Side-chain edits to a minibinder against a cyanovirin-N domain protein

The starting design is a 63-residue minibinder that lays three helices across the strands and loops of its target, a cyanovirin-N domain-containing protein from Alphaproteobacteria. All structures and binding changes here are computational predictions, not experimental observations.

Starting binder: SAEDFADVPMDQEEKQVLHNILEQVERYGAEEVLEMLGALKPDRRELYFRVLRKILDRIFGQQ

Target: MKVFLVASALVLSATAASAADPSSFQNTCSNIWFHYTDDGGAEIVATCLTADGMPKETSIAMPGIGNKDGSLVMEGGSASFQKSCGSIMLHPSIDGVELTASCRKVDGSFEEASISIDGISNENGTLSN

The binder's first helix runs along target Trp33, Tyr36 and Met89. Its second covers target Phe110, with binder Glu32 and Glu35 forming salt bridges to target Arg104. The following loop and third helix reach target Ser87, Met89 and Glu112. Each design below edits the baseline, meaning the best binder so far, and is compared with it.

Consider Glu13→Arg. Does it raise, lower or preserve predicted binding? It preserves it. Glu13, in the first helix, rests against target Met89, whereas arginine finds no steady partner. Even a charge reversal makes little difference, which suggests that this contact contributes little. The baseline keeps Glu13.

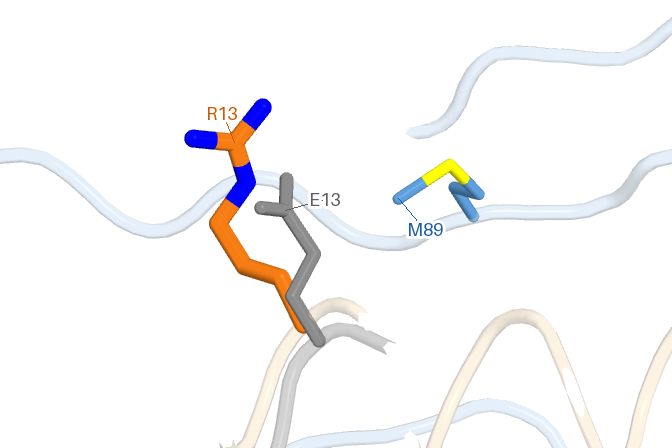
Glu13→Arg near target Met89, with the old side chain in gray, the new one in orange and the target in blue. Each close-up shows one of several predicted models, with close polar atoms joined by dashes; some don't hold up in repeat predictions, and the text doesn't count them.

Would dropping Glu35→Asp from the panel mean missing a better binder? No, predicted binding is about the same, and the baseline stands. The shorter acid on the second helix still touches target Phe110 but loses the salt bridge to target Arg104, so that bridge appears dispensable.

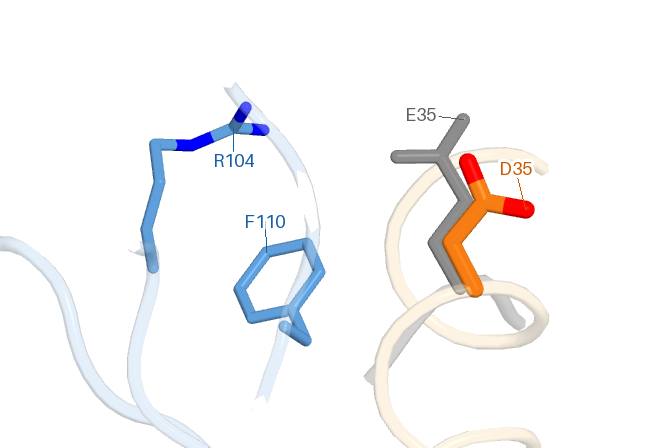
Glu35→Asp beside target Arg104 and Phe110.

Would Glu35→Ala disrupt binding? No, modelled binding looks undisturbed. Alanine removes the charge altogether and keeps only the contact with target Phe110, further evidence that this position need not pair with target Arg104. With nothing gained, Glu35 stays.

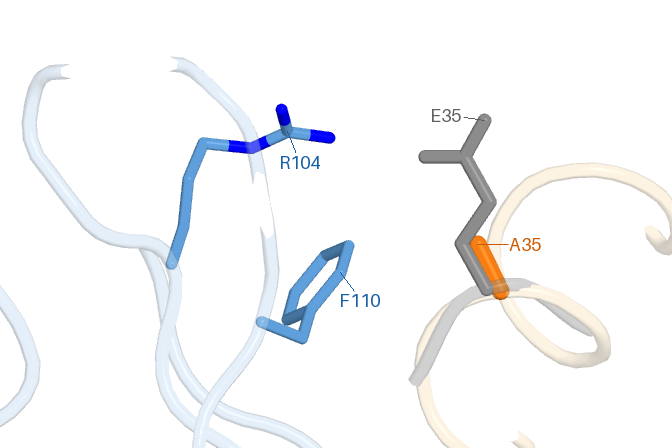
Glu35→Ala beside target Arg104 and Phe110.

Consider Gln16→Tyr. Does predicted binding rise, fall or hold? It holds. Gln16, in the first helix, lies against target Trp33 and Met89 and hydrogen-bonds to the backbone of target Leu90. With tyrosine the binder sits differently, and the new residue meets target Gln26, Pro92 and Ser93, bonding to the Gln26 backbone. The tie therefore says little about how tyrosine suits the original site, and the edit is left behind.

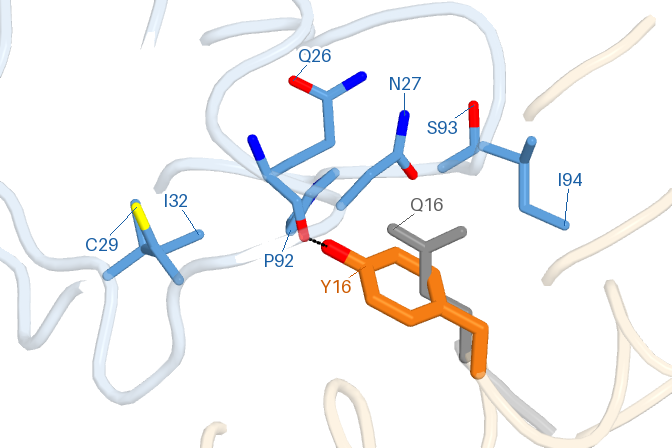
Gln16→Tyr near target Gln26, Pro92 and Ser93, with the old binder laid onto the new pose.

If Tyr28→Asn were left out, would a better binder be missed? No, it is predicted to bind about as well, so Tyr28 remains. This first-helix tyrosine hydrogen-bonds to the backbone of target Gln82, while asparagine makes no lasting contact. The bond seems to bring little net benefit.

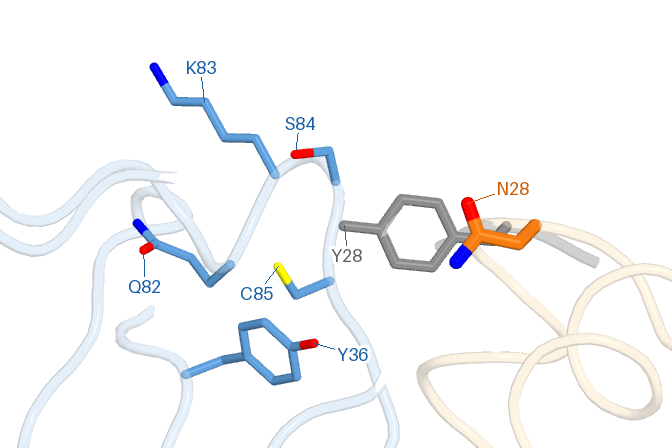
Tyr28→Asn near target Tyr36 and Gln82 through Cys85.

Would Glu32→Lys disrupt binding? Yes, predicted binding weakens, and the edit is discarded. Glu32, in the second helix, pairs with target Arg104 and leans on target Phe110. Lysine would bring a positive charge toward that arginine, making repulsion a likely cause, although this design cannot be placed reliably on the target.

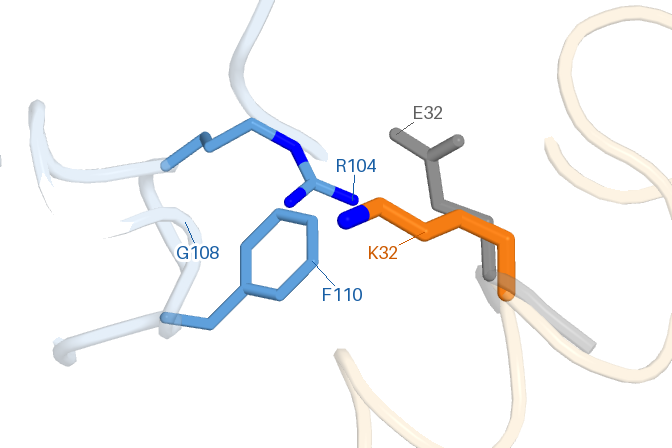
Glu32→Lys laid onto the earlier design's pose, near target Arg104, Gly108 and Phe110.

Consider Glu35→Gln. Does it raise, lower or preserve predicted binding? It lowers it, so Glu35 stays. Glutamate contacts target Arg104 and Phe110, but the glutamine design has no dependable pose to compare. Losing the salt bridge is an inadequate explanation, since aspartate and alanine lose it harmlessly. The contacts leave this result unexplained.

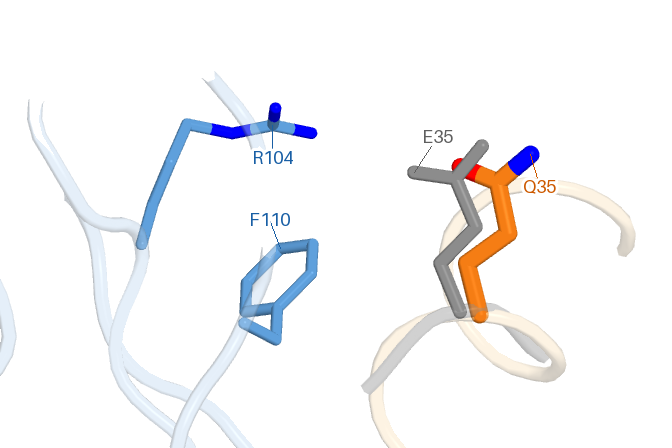
Glu35→Gln laid onto the earlier design's pose, near target Arg104 and Phe110.

Would skipping Glu23→Gln mean missing a better binder? Yes, it is predicted to bind better and becomes the baseline. In the first helix, Glu23 simply rests on target Tyr36. Glutamine keeps that contact, adds target His35 and hydrogen-bonds to the Tyr36 backbone. An amide can donate a hydrogen bond where a carboxylate cannot, which may explain the gain. Binder Gln12 also picks up a hydrogen bond to target Asn31.

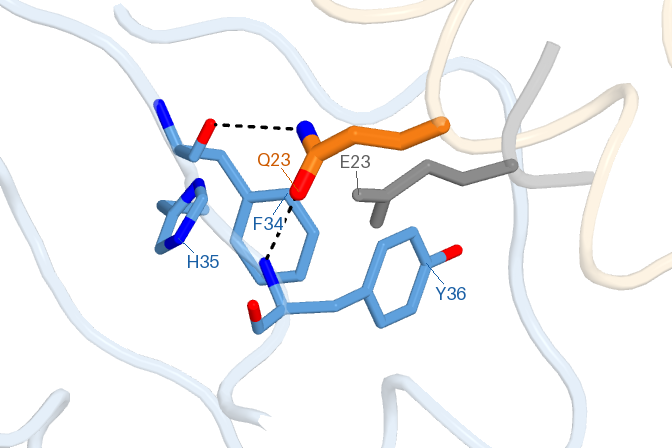
Glu23→Gln beside target Phe34, His35 and Tyr36.

Would Tyr28→Phe disrupt binding? No, it enhances predicted binding and is carried forward. Removing the hydroxyl ends the hydrogen bond to target Gln82 and leaves a ring that only grazes target Tyr36, Gln82, Lys83 and Cys85. Asparagine loses the same bond without benefit, so a nonpolar ring may suit this spot, though such faint contacts are a thin explanation.

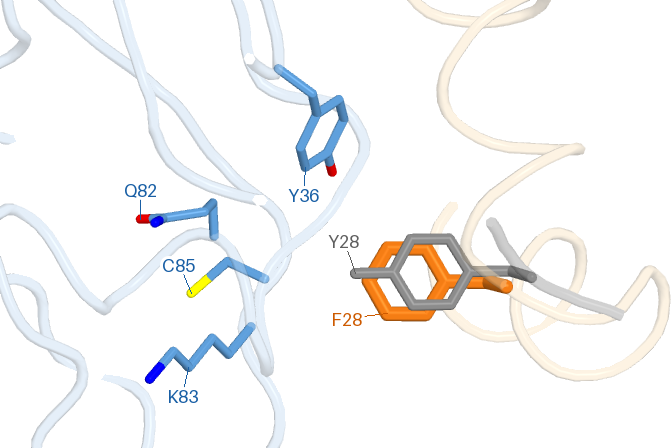
Tyr28→Phe among target Tyr36, Gln82, Lys83 and Cys85.

Consider Gln24→Asp. Does modelled binding rise, fall or hold? It rises, and Asp24 joins the baseline. This first-helix position keeps its hydrogen bond to the backbone of target Ser87 but gives up contact with target Gly86. A short, charged acceptor may make that bond more favorable. Elsewhere, binder Lys41 gains a salt bridge to target Glu112 while other contacts lapse, so the cause may not be purely local.

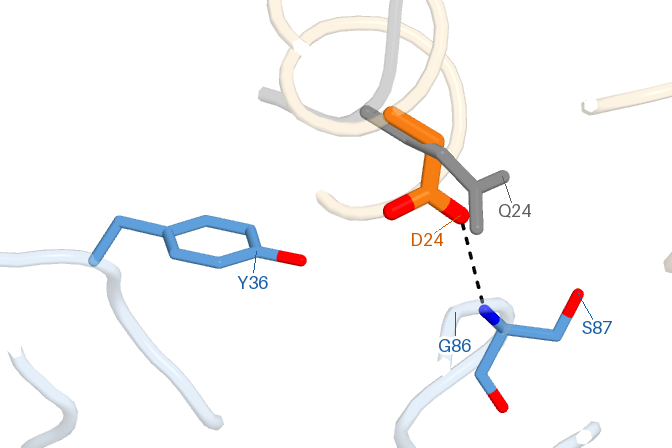
Gln24→Asp beside target Tyr36, Gly86 and Ser87.

Would passing over Tyr48→Trp mean missing a better binder? Yes, predicted binding improves, so the edit is kept. Both rings reach from the third helix to target Ser87 and Met89, and the broader indole plausibly covers that patch more fully. Binder Lys15 also comes into contact with target Trp33.

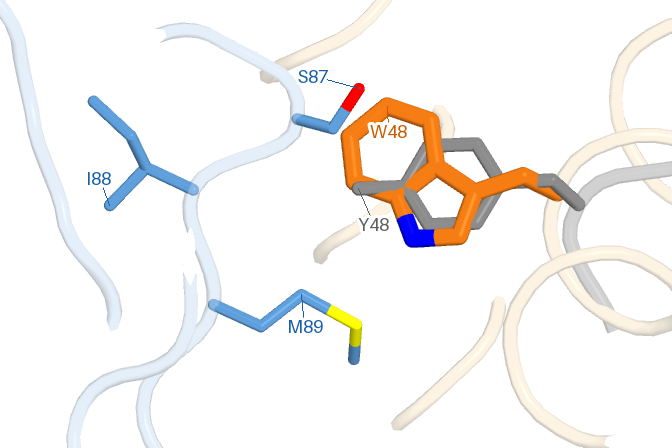
Tyr48→Trp beside target Ser87, Ile88 and Met89.

Would Leu37→Tyr disrupt binding? Yes, predicted binding falls sharply, and Leu37 stays. This second-helix leucine only brushes target Ser87, whereas tyrosine presses against it. Some contacts appear elsewhere, but others vanish, including a hydrogen bond that the baseline's Asp24 makes to target Tyr36. The bulky ring may crowd the interface or unsettle the binder's own helices.

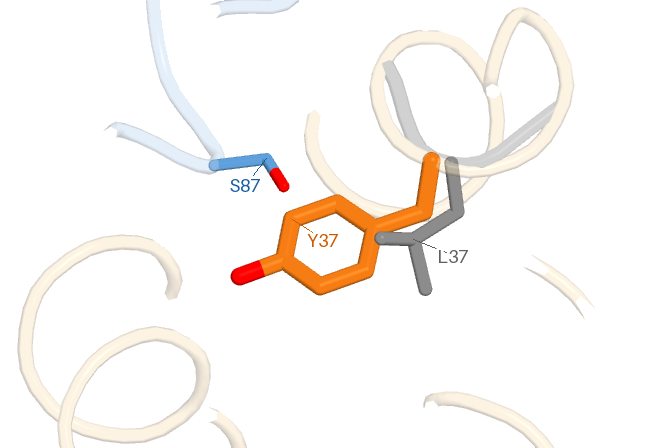
Leu37→Tyr next to target Ser87.

Consider Met36→Ser. Does it raise, lower or preserve predicted binding? It lowers it, and the baseline is unchanged. Methionine stretches from the second helix across target Gly86, Ser102 and Phe110. Serine keeps the hydrogen bond from its backbone to Ser102 and still touches Phe110, but loses the other packing. The long, nonpolar side chain probably fills space that serine leaves empty.

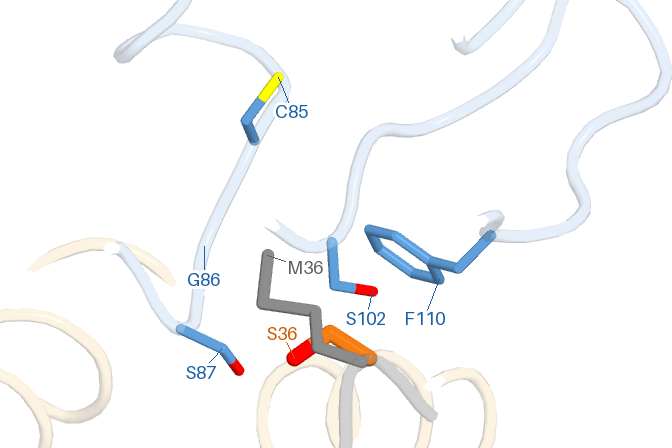
Met36→Ser among target Gly86, Ser102 and Phe110.

Would dropping Asp24→Asn mean missing a better binder? No, predicted binding declines, so it can go. Asparagine makes the same hydrogen bonds as aspartate, to target Tyr36 and the Ser87 backbone. With shape nearly unchanged, the likely difference is that a carboxylate accepts those bonds more strongly. Binder Gln16 also loses its bond to the target's Leu90 backbone, which may contribute.

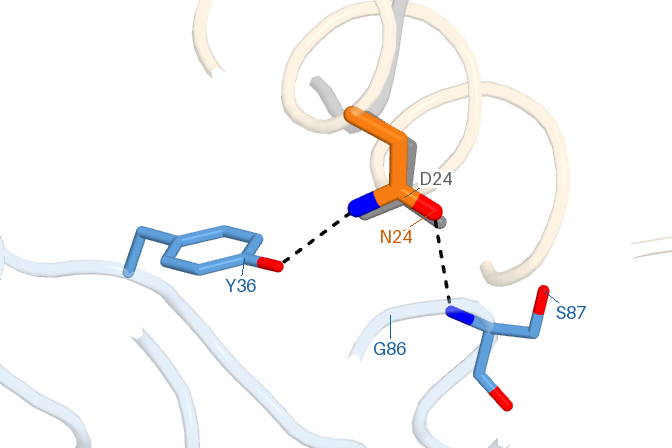
Asp24→Asn beside target Tyr36, Gly86 and Ser87.

Would Gln16→His disrupt binding? No, modelled binding improves, and this design becomes the baseline. Histidine stays against target Trp33 and adds target Asn31, giving up the contact with target Met89 and the bond to the Leu90 backbone. Nearby, binder Asn20 settles against Trp33 and moves its hydrogen bond from the backbone of target Ile88 to that of Phe34. Closer packing around Trp33 may outweigh the losses.

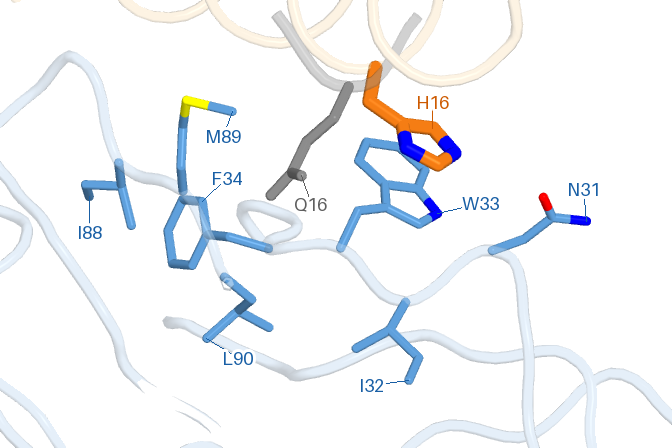
Gln16→His among target Asn31, Trp33, Met89 and Leu90.

Consider Asp24→Val. Does predicted binding rise, fall or hold? It falls steeply, so Asp24 remains. Valine's branched, nonpolar side chain cannot reproduce the hydrogen bonds to target Tyr36 and Ser87. Their loss is a plausible cause, but the design yields no trustworthy pose in which to check.

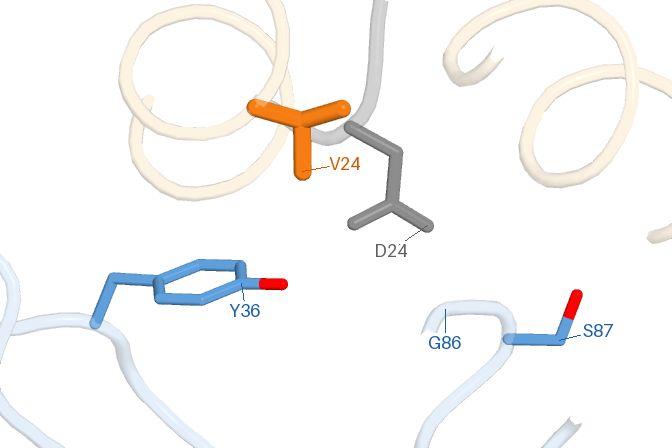
Asp24→Val laid onto the earlier design's pose, near target Tyr36, Gly86 and Ser87.

The best design overall carries Gln16→His + Glu23→Gln + Gln24→Asp + Tyr28→Phe + Tyr48→Trp. It is predicted to bind far better than the start, with a confidently modelled interface.

Final binder: SAEDFADVPMDQEEKHVLHNILQDVERFGAEEVLEMLGALKPDRRELWFRVLRKILDRIFGQQ

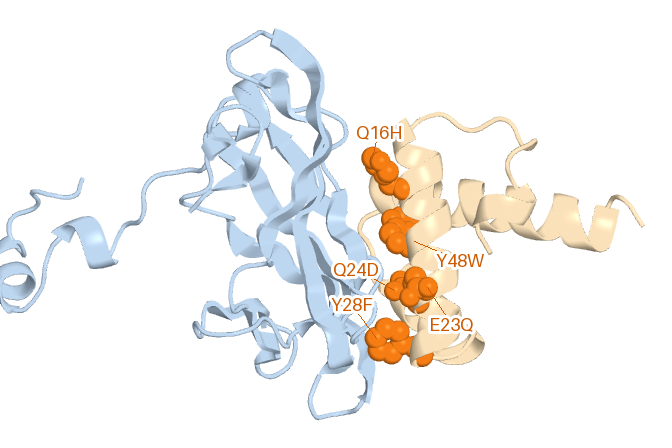
The whole final complex, with the target in pale blue, the binder in pale orange and the side chains that differ from the start as orange spheres.

On the binder's first helix, the predictions favor a short acid at position 24, accepting hydrogen bonds from target Tyr36 and Ser87. Amides do less well there, and valine far less. They also favor histidine at 16 against target Trp33, a neutral amide at 23 beside target Tyr36, and a nonpolar ring at 28.

Further along the binder, they favor an acid at 32 facing target Arg104, a long nonpolar side chain at 36 over target Gly86 and Phe110, and a broad aromatic at 48 against target Ser87 and Met89. Binder position 13 tolerates arginine, and 35 tolerates aspartate or alanine. The predictions argue against lysine at 32, glutamine at 35, a small polar residue at 36 and a bulky tyrosine at 37.